The starting design is a nanobody (VHH) for which no confident pose is found on its target, a HEPN domain-containing protein from Larkinella. No assay was run, so every structure and every effect on binding here is a model's prediction.

Target: MFESIRSYFRLNRLAKAIYEAQQNQYPTFVQAAQACHKLIRKTRKDYSIVKHQQDEVYWVVRAKSAKALAQEGHTIL

Starting nanobody: QVQLVESGGALVQPGGSLRLSCAASGFTFGVALIRWYRQAPGKEREWVAGMLSLDGSTSYEDSVKGRFTISRDDARNTVYLQMNSLKPEDTAVYYCNVESRSRYWGQGTQVTVSS

Here is the predicted structure of the unmutated complex.
Amino acid sequence: MFESIRSYFRLNRLAKAIYEAQQNQYPTFVQAAQACHKLIRKTRKDYSIVKHQQDEVYWVVRAKSAKALAQEGHTIL
Amino acid sequence: QVQLVESGGALVQPGGSLRLSCAASGFTFGVALIRWYRQAPGKEREWVAGMLSLDGSTSYEDSVKGRFTISRDDARNTVYLQMNSLKPEDTAVYYCNVESRSRYWGQGTQVTVSS
Repeated sequence: MFESIRSYFRLNRLAKAIYEAQQNQYPTFVQAAQACHKLIRKTRKDYSIVKHQQDEVYWVVRAKSAKALAQEGHTIL
Repeated sequence: QVQLVESGGALVQPGGSLRLSCAASGFTFGVALIRWYRQAPGKEREWVAGMLSLDGSTSYEDSVKGRFTISRDDARNTVYLQMNSLKPEDTAVYYCNVESRSRYWGQGTQVTVSS
């Protein structure tokens, strides 16, 4: 078995990304866009909208989380 | 065929001003997040300014707040970034980004601030 430290850290980043996404999910793009902009205004940090690959669900997450979710097949909007 | 085209990048002296344009074709800014990003050589792309097209509300990264202004001309389907009091650290390729039902990027426009 050649499990690597890279695999462990990738899974950890994914778990954190999923947790963040679950705290900021919306049923429509309009709601996600409004929430995303509000978060950017409040925090002064960038956020992205990620669409679930199969379901009509939109996540608002930080850039690292968006990248991790995209690697699993979801779409950064 | 959605297209975003940035323009207005130039060489300017420190303290100068520049206005970037982002002209959209193939869609309207009806429900969209409109954002400007910049990327300096050897650095990661960073967010600069944003606008929610629905209500026109704006936001700015701390280092540009008070110096940069994002605005929109609906008749021309164009978003602007007015950059005042430019500094050498503002040197970068500036990108327009629109998030609607899909994510769109322009090709970028080079801004160089040097004496």

Residues are numbered sequentially along each chain, not by an antibody scheme. Mutations are always in the binder.

## Round 1: Leu52Met/Ser59Glu/Ser100Trp

Leu52 and Ser59 lie in CDR2 and Ser100 in CDR3, none with reliable contacts. If these mutations are applied, predicted binding goes down. The pose stays uncertain, so the contacts offer no explanation.

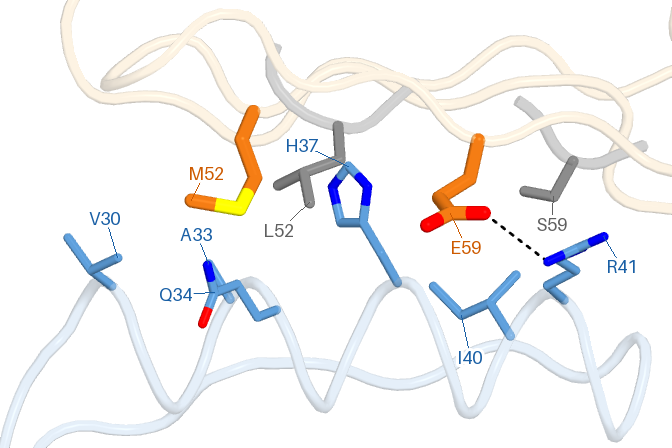
Leu52Met and Ser59Glu near target His37, Ile40 and Arg41, with old side chains gray, new ones orange and target residues blue. Throughout, dashed lines are the polar contacts of just the one model drawn; a bond that most other predictions lack is treated as absent in the text.

## Round 2: Leu33Ile/Ser57Lys/Arg103Asn

This changes one residue in each CDR of the starting design. Introduce it and what you get is a decline in predicted binding, again without a trustworthy pose.

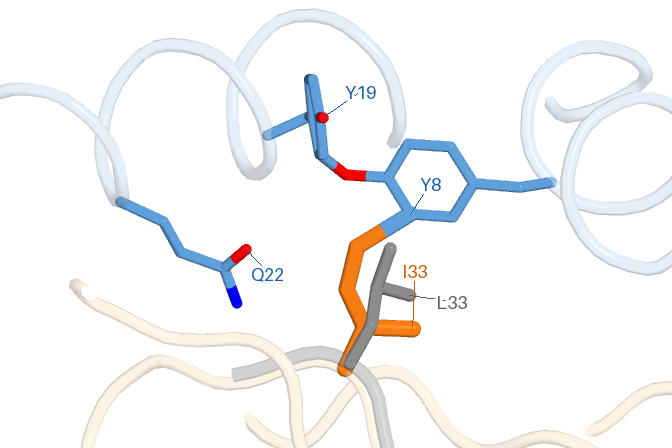
Leu33Ile near target Tyr8, Tyr19 and Gln22, with the old binder laid onto the new pose.

## Round 3: Leu52Asn/Ser57Pro/Ser100Phe

These CDR2 and CDR3 mutations, also made in the starting design, appear to impair modelled binding. The placement remains unresolved, and no single mutation can be blamed.

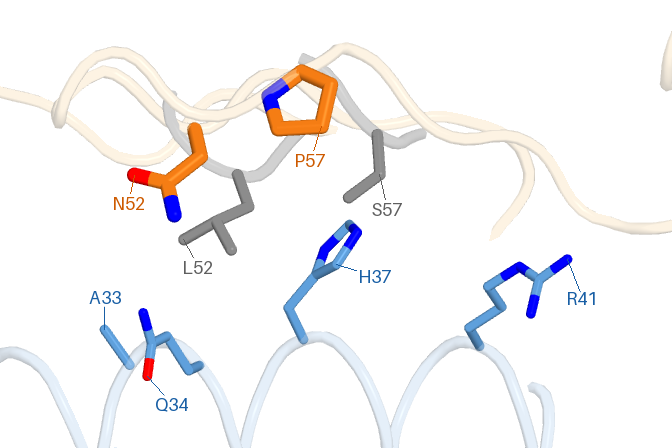
Leu52Asn and Ser57Pro near target Ala33, Gln34, His37 and Arg41.

## Round 4: Leu54Phe/Ser57Phe/Glu99Met

Leu54 and Ser57 in CDR2 and Glu99 in CDR3 have no dependable contacts. Swap in these hydrophobic residues and the nanobody ends up a stronger predicted binder, becoming the current lead.

A confident pose emerges. Phe57 lies against target Arg41 and Arg44, Phe54 grazes His37, and Met99 rests on the target's strand residues Ser48, Ile49 and Leu77. That largely nonpolar patch plausibly suits methionine better than glutamate, though the mutations share the credit.

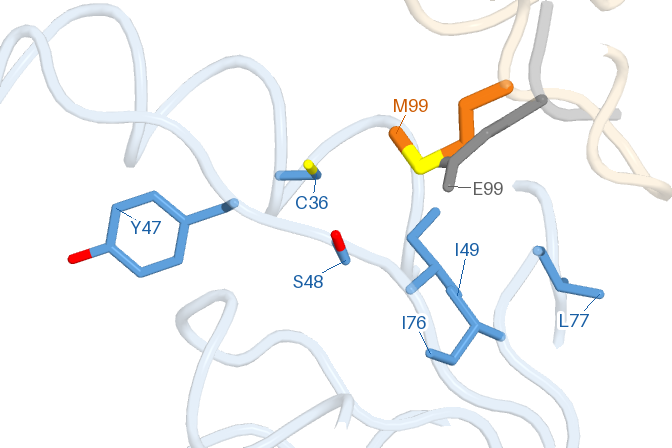
Glu99Met beside target Ser48, Ile49, Ile76 and Leu77.

## Round 5: Phe54Trp/Phe57Gln/Ser102Leu

Phe54 brushes target His37, Phe57 covers Arg41 and Arg44, and CDR3's Ser102 just reaches Leu77. The mutant complex is predicted to be looser than the current lead's. Its pose becomes uncertain; losing the ring at 57 may contribute, but that change is not isolated.

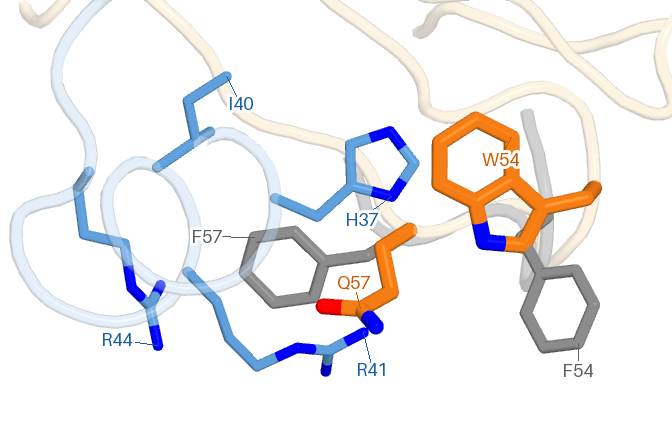
Phe57Gln and Phe54Trp near target His37, Arg41 and Arg44, with the variant laid onto the earlier pose.

## Round 6: Arg35Phe/Phe57Tyr/Ser100Thr

Arg35 in CDR1 forms a salt bridge with target Asp46 and a hydrogen bond to the Tyr47 backbone. Phe57 lies on Arg41 and Arg44, and Ser100 skims Phe29 and Leu77. Introduced into the current lead, the mutations produce a large loss in predicted binding and leave no reliable pose. I suspect Arg35Phe, since the other changes are conservative.

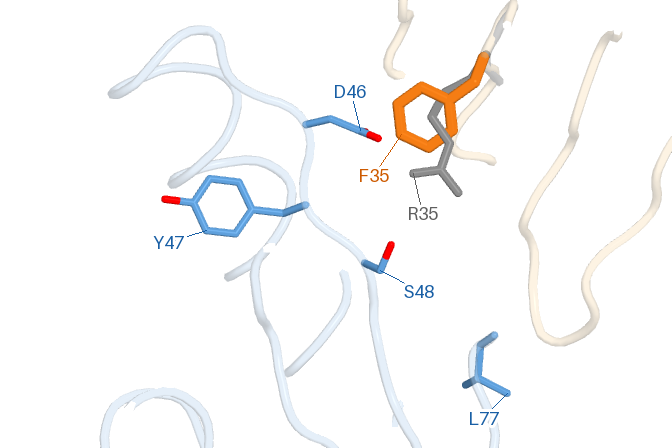
Arg35Phe near target Asp46 and Tyr47, with the variant laid onto the earlier pose.

## Round 7: Arg101Phe

Arg101 in CDR3 leans on target Phe29. If phenylalanine replaces it, computed binding goes down. The new ring still meets Phe29, so the contacts do not explain the drop, although arginine's flat, charged tip may suit an aromatic face better.

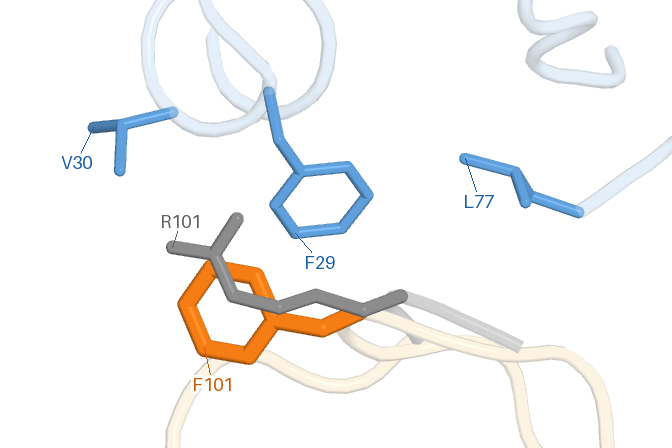
Arg101Phe near target Phe29, Val30 and Leu77.

## Round 8: Leu52Asp

Leu52 sits against His37 and Ile40 on a target helix. Introduce aspartate and you get a decline in predicted binding.

Asp52 hydrogen-bonds to His37 and forms a salt bridge with Arg41, but leaves Ile40. Binder Leu33 also loses Ile40, and binder Arg103 loses Ile76. The polar bonds probably cannot repay the lost packing and the cost of stripping water from a carboxylate.

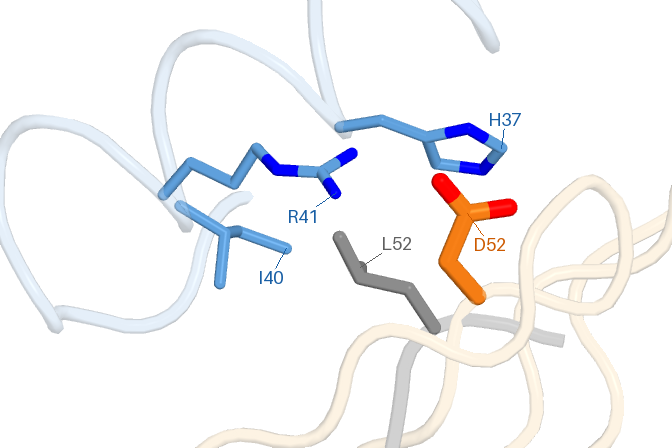
Leu52Asp beside target His37, Ile40 and Arg41.

## Round 9: Leu52Ile

Here the same leucine, on target His37 and Ile40, is exchanged for its isomer. This appears to improve modelled binding greatly, and the variant becomes the current lead.

Ile52 nestles against His37 and Arg41, while the binder's framework Trp47 gains contact with target Lys45. Both side chains are hydrophobic and equal in size, so I infer that isoleucine's branching near the backbone fits the helix better.

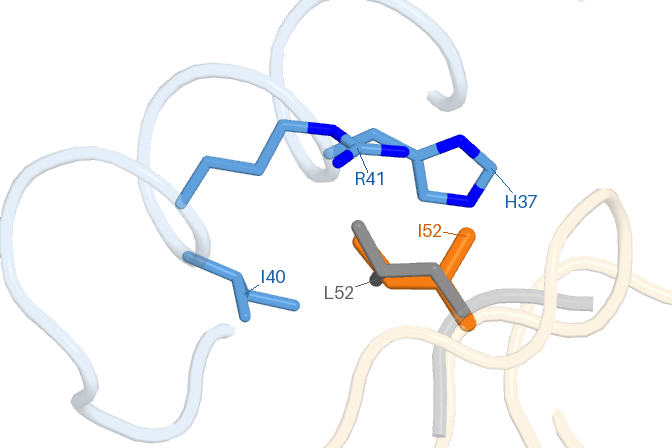
Leu52Ile beside target His37, Ile40 and Arg41.

## Round 10: Arg101Gly

This removes the side chain resting on target Phe29. Swap in glycine and the nanobody ends up a much weaker predicted binder.

Gly101 only grazes Leu77. Binder Ala32 loses its backbone hydrogen bond to target His37, and binder Trp47 leaves Lys45. Uncovering Phe29 and loosening CDR3 may disturb the whole fit.

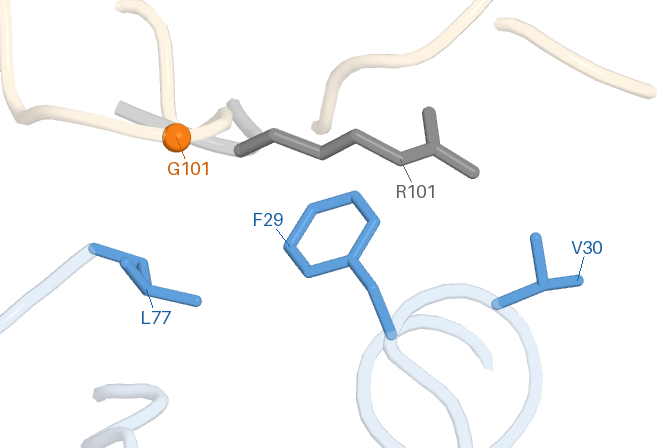
Arg101Gly near target Phe29, Val30 and Leu77.

## Round 11: Arg103Asn

Arg103 in CDR3 stretches across target Ile76 and Leu77. With asparagine there, the complex is predicted to be far looser than the current lead's. Asn103 keeps only Leu77, and binder Trp47 loses target Lys45. Arginine's long aliphatic stem probably supplies packing that a short amide cannot.

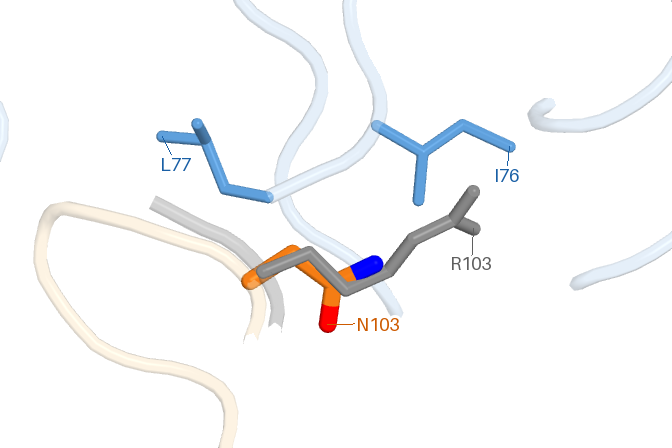
Arg103Asn beside target Ile76 and Leu77.

## Round 12: Ser59Tyr

Ser59 in CDR2 touches only target Arg44. Introduced into the current lead, tyrosine produces a gain in predicted binding and is carried forward.

Tyr59 spans Ile40 and the target loop residues Arg44, Lys45 and Asp46, hydrogen-bonding to Asp46. The binder gives up its Tyr37 hydrogen bond to Asp46 and its Trp47 contact with Lys45. A broad ring with a polar tip seems to more than compensate on this mixed surface.

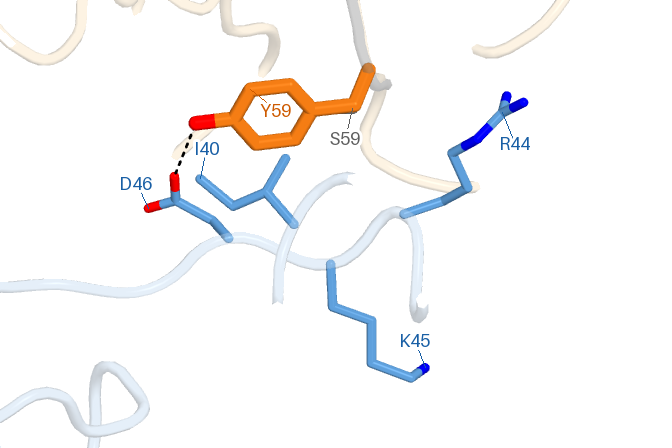
Ser59Tyr beside target Ile40, Arg44, Lys45 and Asp46.

## Round 13: Met99Phe

Met99 lies on target Ser48, Ile49 and Leu77. If it becomes phenylalanine, predicted binding falls sharply. Phe99 keeps Ile49 and Leu77 but trades Ser48 for Phe29, and binder Ala32 loses its backbone bond to His37. The rigid ring probably cannot follow the surface as methionine does.

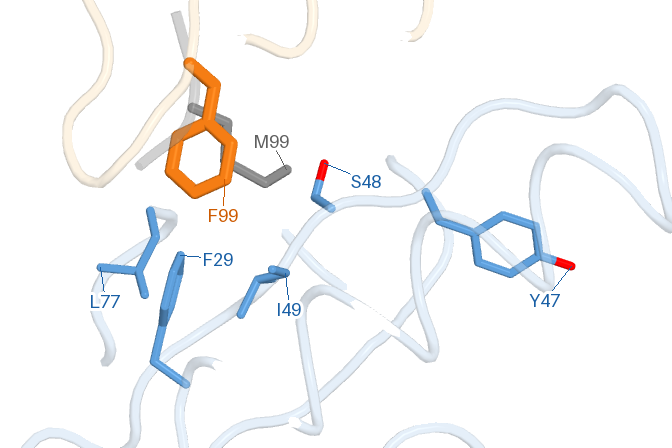
Met99Phe among target Phe29, Ser48, Ile49 and Leu77.

## Round 14: Phe57Trp

Phe57 now covers target Ile40, Arg41 and Arg44. Introduce tryptophan and you get essentially no shift in predicted binding, so phenylalanine stays. Trp57 meets the same residues, while binder Ile52 loses Ile40 and Tyr59 loses Arg44. The larger ring seems to take over surface its neighbours already covered.

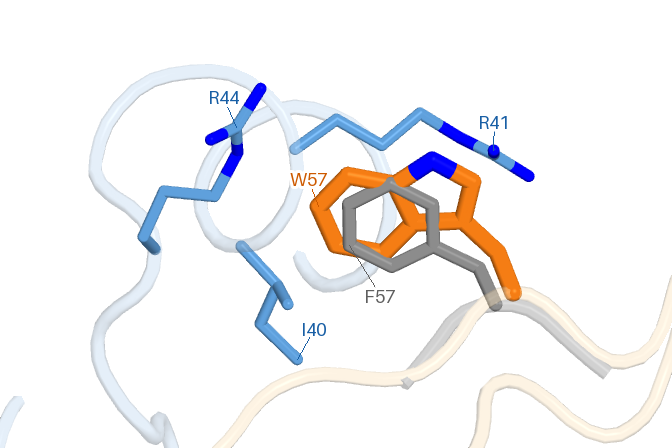
Phe57Trp beside target Ile40, Arg41 and Arg44.

## Round 15: Arg35Met

Arg35 holds target Asp46 and the Tyr47 backbone. Methionine appears to impair modelled binding severely, and no confident pose survives. It offers length without charge or hydrogen-bond donors, which suggests that arginine's polar head anchors the complex. That supports my suspicion from round 6.

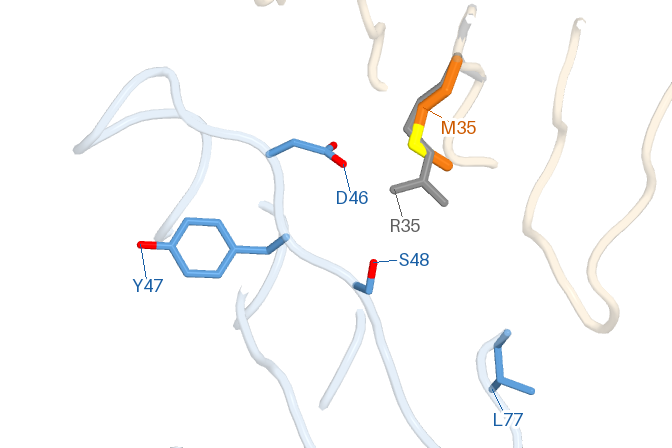
Arg35Met near target Asp46 and Tyr47, with the variant laid onto the earlier pose.

## Round 16: Phe57Glu

Phe57 again starts on target Ile40, Arg41 and Arg44. Swap in glutamate and the nanobody ends up a weaker predicted binder.

Glu57 forms salt bridges with both arginines, and binder Thr58 gains a backbone hydrogen bond to Arg44. However, position 57 loses Ile40 and binder Tyr59 loses Arg44. As at 52, charge pairing seems worth less than the packing it displaces.

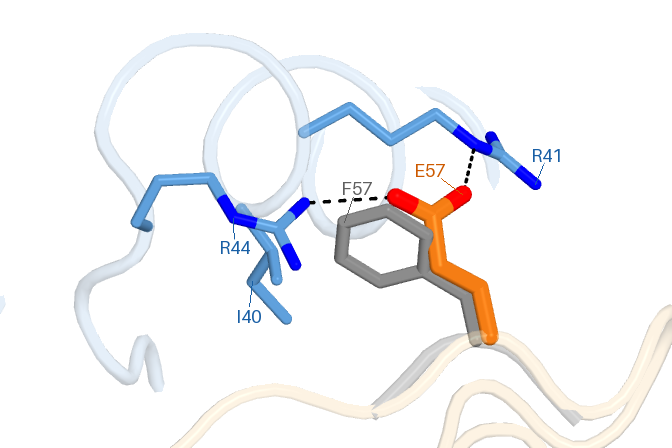
Phe57Glu beside target Ile40, Arg41 and Arg44.

## What the target wants

The best design is the round 12 lead, carrying Leu52Ile/Leu54Phe/Ser57Phe/Ser59Tyr/Glu99Met. It has a confident pose and is predicted to bind far better than the start.

Final nanobody: QVQLVESGGALVQPGGSLRLSCAASGFTFGVALIRWYRQAPGKEREWVAGMISFDGFTYYEDSVKGRFTISRDDARNTVYLQMNSLKPEDTAVYYCNVMSRSRYWGQGTQVTVSS

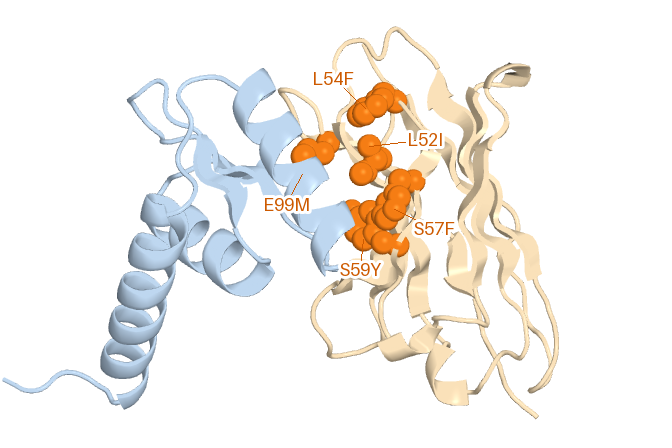
The final complex, with the target pale blue, the binder pale orange and the side chains that differ from the start as orange spheres.

The predictions favor keeping binder Arg35 as the polar anchor on target Asp46 and the Tyr47 backbone. Along the target's His37, Ile40 and Arg41 helix and the loop beyond, they favor packing from CDR2: isoleucine at 52, phenylalanine or tryptophan at 57, and tyrosine at 59. In CDR3 they favor long, flexible side chains, with Met99 on target Ser48, Ile49 and Leu77, Arg101 on Phe29, and Arg103 on Ile76 and Leu77.

Other contacts appear in the model but are never tested alone: binder Ala32 with target His37, Leu33 with Ile40, Asp55 with Arg41, and framework Glu44 and Trp47 with Lys67 and Asp46, respectively.

The predictions argue against a nonpolar residue at binder position 35, phenylalanine at 99 or 101, and short side chains at 101 or 103. They also disfavor acids at 52 or 57, however inviting the target's arginines look.